The starting design is a 71-residue helical minibinder, and its target is a YokE-like PH domain-containing protein from Bacillota.

Target: MLNLEKVKEELNKRNFSYKNNIVPGHSTYKVKWILPAGPVIVIASERATSYLFGFDEKGIHVFPVEGNWNILDCCLIEWKNITKFEMKKGILLENTMNITTNEMKVSLKINKMVAGNPWVKENIKELEELNYYKK

Starting design: MDFEDELNLSDEELEKIRGQASYFVYSLMENGISYDEALEIINEASDYLSPKIYEVFKRFYDKALEEFENQ

The predicted pose of the binder on its target:
């Protein structure tokens, strides 16, 4: 099961400040994360189809996960490099997040519900009020 | 499916429901949830879905869960 206190511990180790700004998500395909020029940042598991996404003033932090929501790696997609960001609200159990940079276009699902984790709904609401920190 | 047709759902709507139900089962299994536990967890989805949509979702969920169990 997704465990918020475990997630907070792992995020703290990675210097990410939790302020109700994490949502779980997934992809329906194997995403190749391509970051802009500068030091090459390689996401350790390109096989991951499940994620935690963190939003703050810097951008979108991508935490690929595997079984029991264990964080495998992290990368940051800075707002300055995002040419299009769209969060499409769904009427079922998912929203759709579309991110476009000069290097990639990705379409991801945001989980509105994770069993036993009602905090996900509250975090989505708070993020919507803040426009996901999008500048 | 005859039940889904009675609810007047489009093929696109049905596929979205099926896809989300299949993902939900996959996510539970990836996190080590047992079949018996999964039979009860589906009830939580009723807080997010209309009763009409929940019944279709549950049908796809139960089918996906049985397919996983029988592998």

The binder's second and third helices lie mostly against target loops. Its Ile17, Gln20, Leu49 and Phe57 gather around target Leu92 and Leu93, while its Phe24, Ile41, Glu44, Ala45 and Tyr48 cover the target stretch from Met113 to Gly116. All structures and effects here come from comparing computer predictions, with nothing measured. Each trial alters the best design so far, called the parent sequence.

Q: What do p.Gly19Arg, p.Asn31Glu and p.Ile33Val do together? In helix 2, Gly19 has no lasting contact and Asn31 hydrogen-bonds to the backbone of target Asn68. Loop residue Ile33 rests on target Met1.

A: The variant ranks far higher and becomes the parent sequence. Arg19 meets target Thr28 and forms a salt bridge with target Glu94. Glu31 lies against target Met1 and Trp69, hydrogen-bonding to the latter, while Val33 loses contact. The new polar pairings plausibly help, though their shares are unknown.

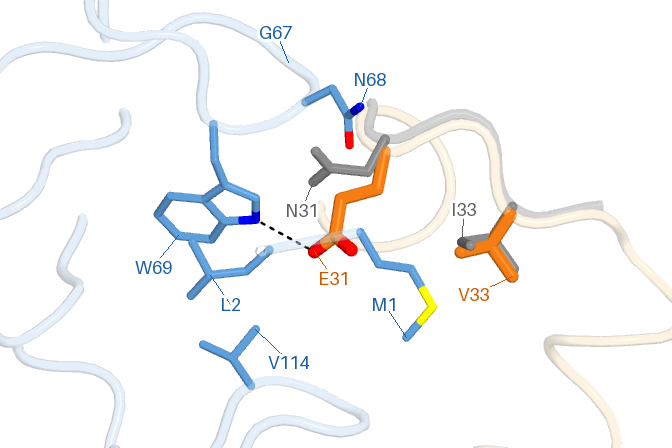
Substitutions p.Asn31Glu and p.Ile33Val, old side chains gray and new ones orange, with target Met1, Asn68 and Trp69 in blue. Dashes in these pictures mark polar contacts in a single prediction; the description keeps to bonds found in a majority of the models.

Q: How does p.Gln20Leu fare? Gln20 touches target Leu92 and Glu94 and hydrogen-bonds to the backbone of target Leu93.

A: It ranks far lower, with no reliable placement on the target. Leucine's side chain cannot make that hydrogen bond, which may be an important anchor.

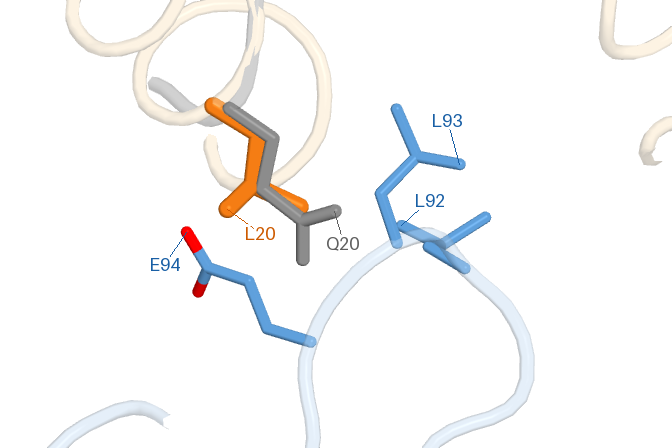
p.Gln20Leu overlaid on the parent's pose, beside target Leu92, Leu93 and Glu94.

Q: What about p.Lys16Ala, p.Val33Arg and p.Leu49Tyr? Lys16 grazes target Leu92, Val33 has no regular partner, and loop residue Leu49 rests on target Leu92 and Leu93.

A: The calculation strongly disfavors them. Ala16 still grazes target Leu92, Arg33 reaches target Met1, and Tyr49 keeps both leucines while bonding to the backbone of target Leu93. Binder Tyr23 loses its hydrogen bond to target Asn111, but the contacts do not readily explain so large a drop.

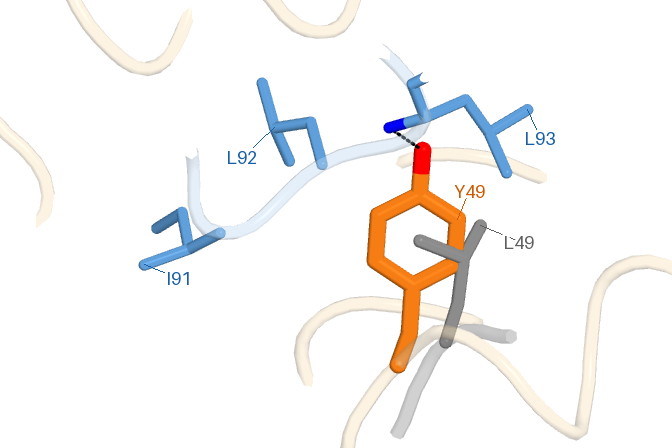
p.Leu49Tyr beside target Ile91, Leu92 and Leu93.

Q: What follows from p.Ile17Val, p.Ala45Trp and p.Phe57Val? The old residues, in helices 2, 3 and 4, touch target Leu92, Met113 and Leu93 respectively.

A: A much weaker binder is expected, and its position is uncertain. Tryptophan may crowd the interface, or the smaller valines may leave gaps.

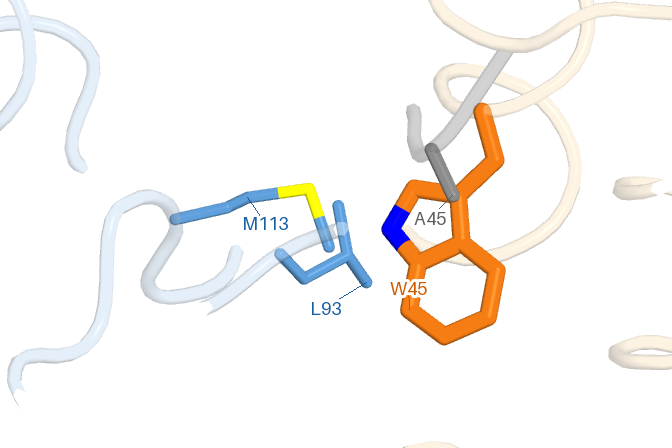
p.Ala45Trp overlaid on the parent's pose, near target Leu93 and Met113.

Q: And p.Tyr26Glu, p.Leu49Gln and p.Phe57Met? Tyr26 brushes target Thr49, Leu49 contacts target Leu92 and Leu93, and Phe57 also meets the latter.

A: This set underperforms badly in silico, yielding no dependable pose. Polar glutamine may be a poor cover for the target's leucines, although its effect is not isolated.

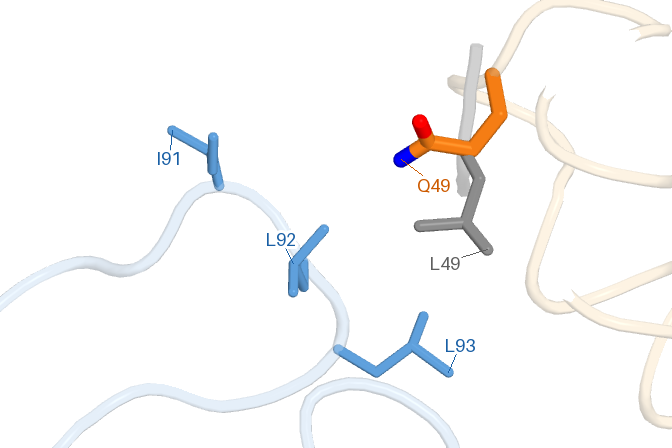
p.Leu49Gln overlaid on the parent's pose, by target Leu92 and Leu93.

Q: What happens with p.Arg19Tyr, p.Leu28Trp and p.Glu30Gln, all in helix 2? Arg19 engages target Thr28 and Glu94, Leu28 skims target Ala115, and Glu30 just reaches target Gly67 and Asn68.

A: The design ranks far lower. Tyr19 retains target Thr28 but gives up the salt bridge, Trp28 settles on target Met113 and Ala115, and Gln30 holds no contact. The extra packing may not repay the lost charge pair.

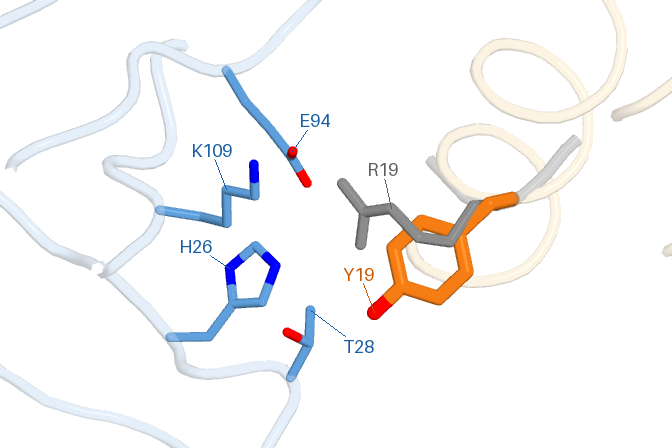
p.Arg19Tyr with target His26, Thr28, Glu94 and Lys109.

Q: What does p.Glu44Ala do? From helix 3, Glu44 lies against target Ala115 and hydrogen-bonds to the backbone of target Gly116.

A: It is expected to hurt greatly, and no clear binding mode emerges. Alanine lacks the reach and the carboxylate that probably secure this target loop.

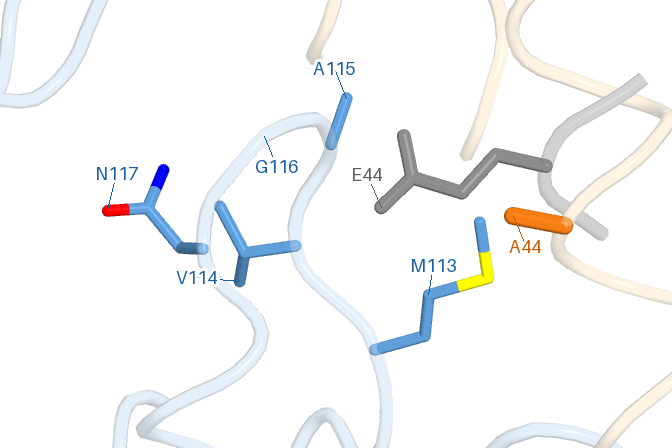
p.Glu44Ala beside the target loop from Met113 to Asn117.

Q: How do p.Glu31Ala, p.Ala45Val and p.Tyr48Phe compare with the parent sequence? Glu31 engages target Met1 and Trp69, Ala45 meets target Met113, and Tyr48 spans target Leu93, Met113 and Lys121.

A: They rank lower. Ala31 only brushes target Met1, Val45 contacts target Leu93, and Phe48 keeps the tyrosine's partners. Hydrogen bonds to target Trp69 and Asn111 disappear, which may contribute.

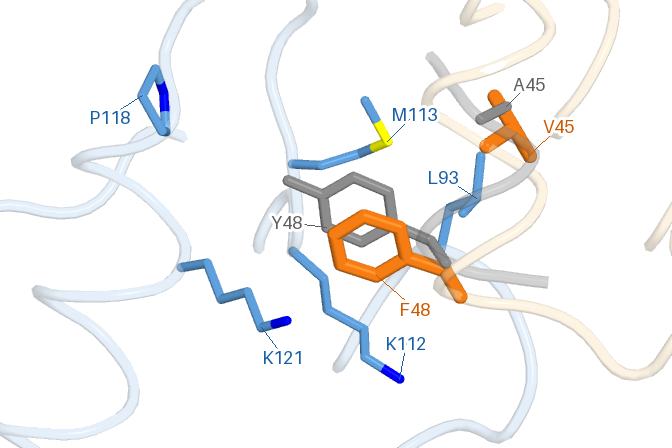
p.Tyr48Phe and p.Ala45Val with target Leu93, Met113 and Lys121.

Q: What comes of p.Lys16Tyr, p.Ile17Phe and p.Arg19Lys? Lys16 grazes target Leu92, Ile17 rests on it, and Arg19 engages target Thr28 and Glu94.

A: The trio is heavily disfavored by the calculation and cannot be placed reliably. The new rings may crowd target Leu92, and lysine, though still positive, may not match arginine's geometry.

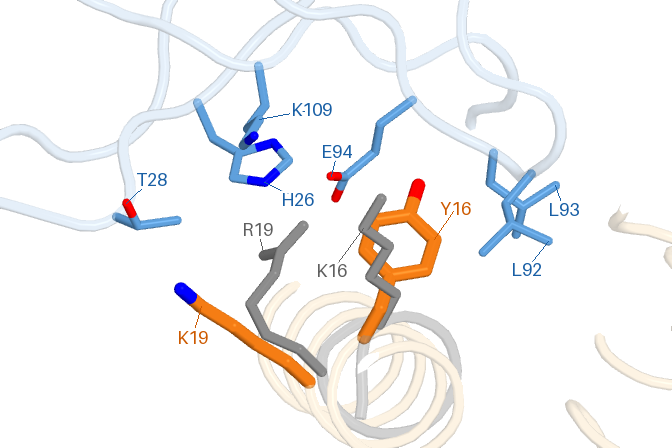
p.Arg19Lys and p.Lys16Tyr overlaid on the parent's pose, near target Thr28, Leu92 and Glu94.

Q: What about p.Ile17Ala alone, shortening a side chain that rests on target Leu92?

A: It outperforms the parent sequence in silico and replaces it. Ala17 still touches that leucine and binder Glu44 gains target Met113, although binder Tyr23 loses its bond to target Asn111. A smaller side chain may let the helix sit more comfortably.

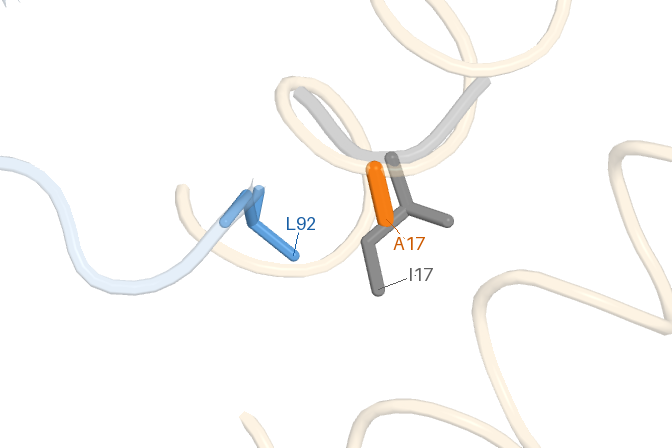
p.Ile17Ala next to target Leu92.

Q: Where do p.Gln20Leu, p.Glu31Phe and p.Ala45Trp lead? Gln20 bonds to the backbone of target Leu93, Glu31 bonds to target Trp69, and Ala45 touches target Met113.

A: The result ranks far lower, its pose unresolved. Replacing hydrogen-bonding side chains while adding bulk is a likely cause, and p.Gln20Leu was already costly alone.

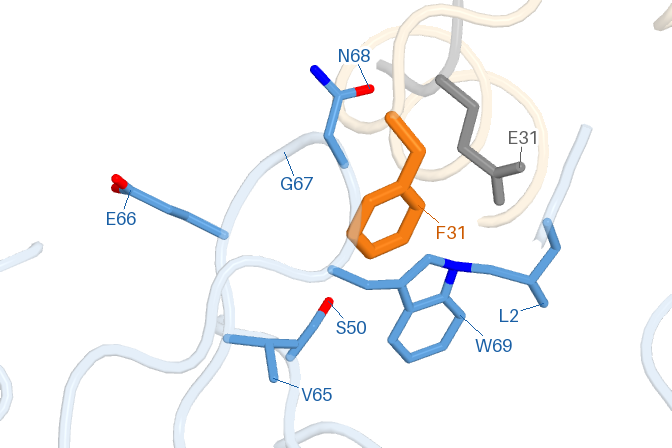
p.Glu31Phe near target Gly67, Asn68 and Trp69.

Q: How about p.Ala17Val, p.Tyr23Phe and p.Glu44Lys? Ala17 meets target Leu92, Tyr23 leans on target His26, and Glu44 engages target Met113, Ala115 and Gly116.

A: Much weaker binding is predicted, without a trustworthy pose. Lysine cannot accept a backbone hydrogen bond as glutamate can, which fits the earlier alanine result at position 44, though the other substitutions may matter too.

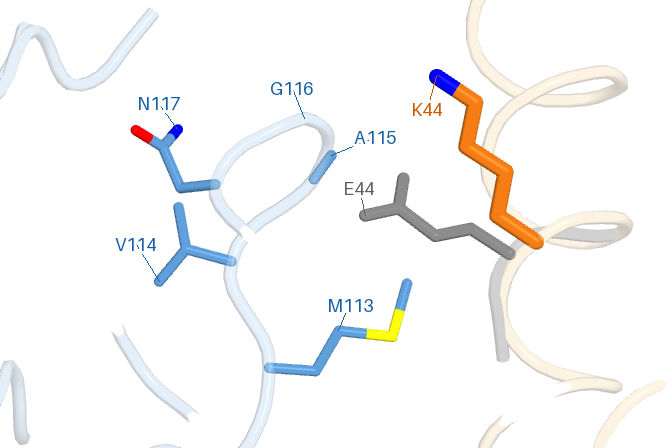
p.Glu44Lys overlaid on the parent's pose, along target Met113 to Asn117.

Q: What is the effect of p.Phe24Tyr, p.Glu44Asp and p.Leu49Ile? Phe24 touches target Met113, Glu44 holds the same loop, and Leu49 covers target Leu92 and Leu93.

A: Together they are expected to hurt severely. Tyr24 and Ile49 keep those partners, but Asp44 merely skims target Met113, the binder shifts, and its Glu31 loses the bond to target Trp69. Aspartate may be too short to reach the target backbone.

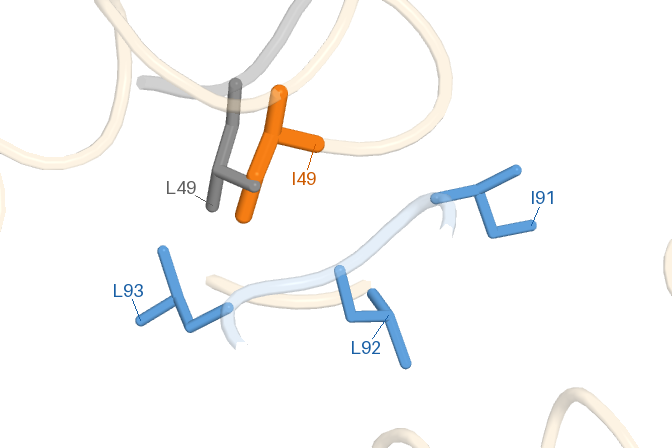
p.Leu49Ile beside target Ile91, Leu92 and Leu93.

Q: What do p.Glu13Leu, p.Ala45Val and p.Arg59Leu bring? Glu13 in helix 2 brushes target Ile91 and Leu92, Ala45 meets target Met113, and Arg59 in helix 4 has no lasting target contact.

A: The calculation favors this variant, making it the parent sequence. Leu13 rests on target Leu92, Val45 spans target Leu93 and Met113, and Leu59 stays off the interface. Binder Tyr23 regains its bond to target Asn111, and binder Phe24 reaches target Leu93. Fuller hydrophobic packing probably helps, but no single substitution can take the credit.

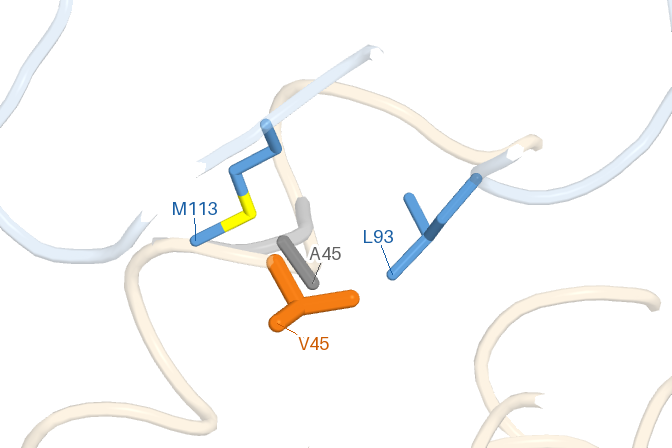
p.Ala45Val with target Leu93 and Met113.

Q: How does p.Tyr48Phe do by itself? Tyr48 lies against target Leu93, Met113 and Lys121.

A: It ranks lower. Phe48 keeps those neighbors, yet binder Tyr23, Phe24 and Glu44 lose their respective links to target Asn111, Leu93 and Met113. The hydroxyl may help seat the binder, though the contacts do not show how.

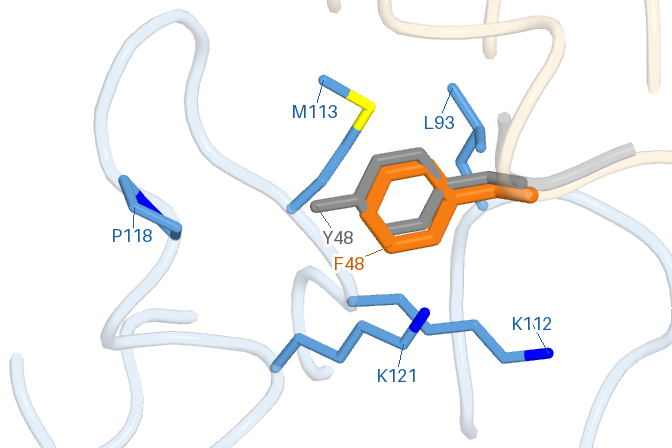
p.Tyr48Phe among target Leu93, Met113 and Lys121.

Q: And p.Ala17Val, p.Arg19Tyr and p.Gln20Arg? Ala17 touches target Leu92, Arg19 pairs with target Glu94 near the like-charged target Lys109, and Gln20 bonds to the backbone of target Leu93.

A: The variant underperforms by a wide margin in silico, and its placement is unclear. Losing the salt bridge and the glutamine may outweigh any relief of charge repulsion.

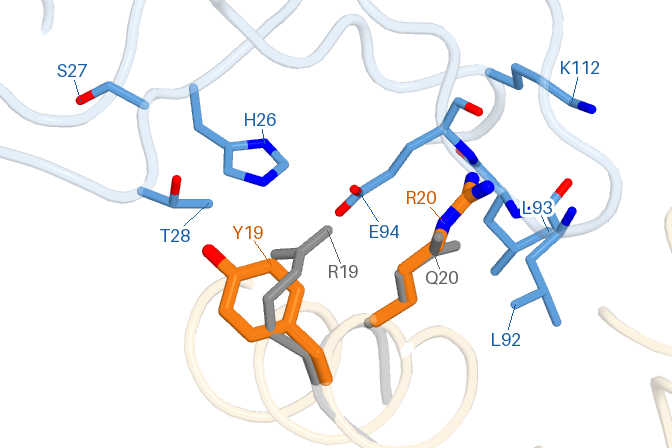
p.Gln20Arg and p.Arg19Tyr overlaid on the parent's pose, near target Thr28, Leu93 and Glu94.

Q: What does p.Met1Ser change? The binder's own first residue has no regular contact with the target.

A: The ranking is essentially unchanged, and the parent sequence stays. Ser1 also sits apart from the target, which probably explains the indifference.

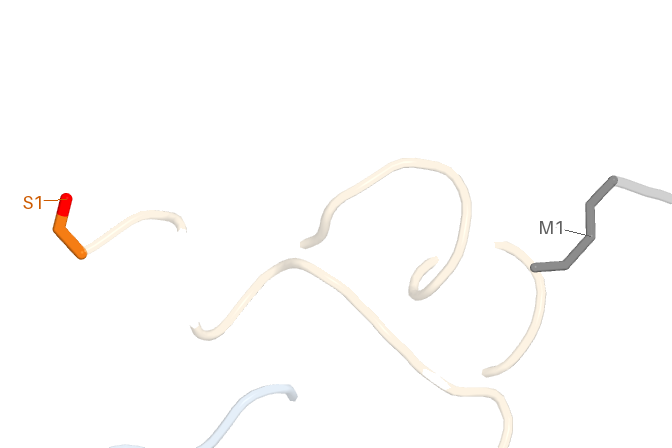
p.Met1Ser, with the old binder overlaid on the new pose and no target residue near enough to draw.

Q: What results from p.Arg19Thr, p.Tyr23Ser and p.Val45Leu? Arg19 engages target Thr28 and Glu94, Tyr23 meets target His26 and Asn111, and Val45 contacts target Leu93 and Met113.

A: A far weaker binder is expected, with no convincing pose. Threonine and serine probably fall short of the old partners, while leucine may overfill its site.

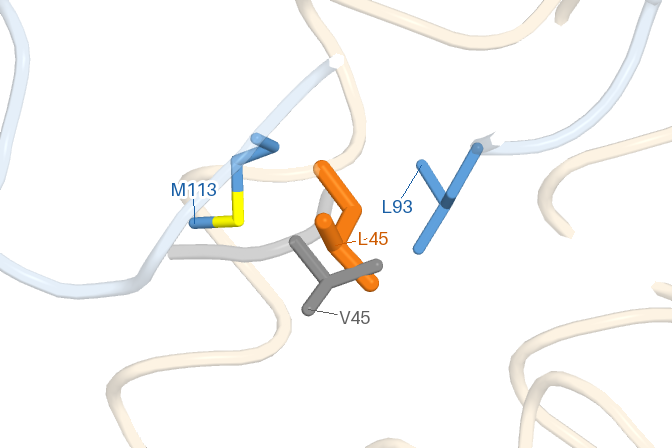
p.Val45Leu beside target Leu93 and Met113.

The best design overall carries p.Glu13Leu, p.Ile17Ala, p.Gly19Arg, p.Asn31Glu, p.Ile33Val, p.Ala45Val and p.Arg59Leu. It ranks far higher than the start, and its interface is predicted with confidence.

Final design: MDFEDELNLSDELLEKARRQASYFVYSLMEEGVSYDEALEIINEVSDYLSPKIYEVFKLFYDKALEEFENQ

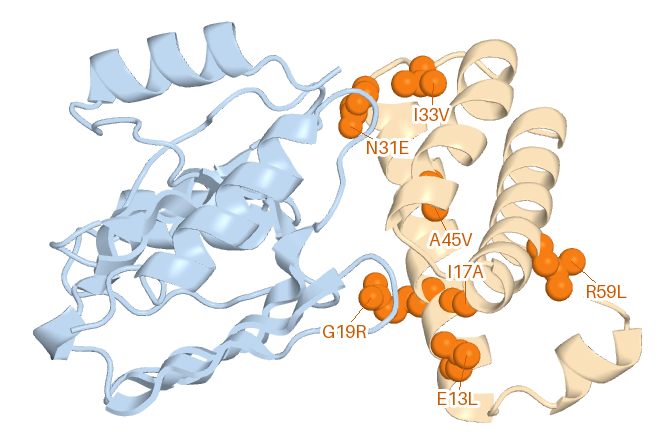
The final complex, with the target pale blue, the binder pale orange and side chains that differ from the start as orange spheres.

For this target, the predictions favor a close hydrophobic cover over its Leu92, Leu93 and Met113. The binder supplies this with Leu13, Phe24, Tyr48, Leu49 and Phe57, plus the small Ala17 and Val45. Single substitutions support alanine over isoleucine at 17 and tyrosine over phenylalanine at 48.

Around that patch, they favor polar side chains of suitable reach. The clearest cases are binder Gln20 and Glu44, which hydrogen-bond to the target backbone at Leu93 and Gly116. Binder Arg19, paired with target Glu94, and binder Glu31, bonded to target Trp69, also look useful, although they were only changed alongside other residues.

Above all, the predictions argue against trading Gln20 or Glu44 for nonpolar residues. Less certainly, since the evidence comes from combined substitutions, they disfavor shortening Glu44 or reversing its charge, replacing Arg19 or Leu49, and putting anything bulkier than valine at binder position 45.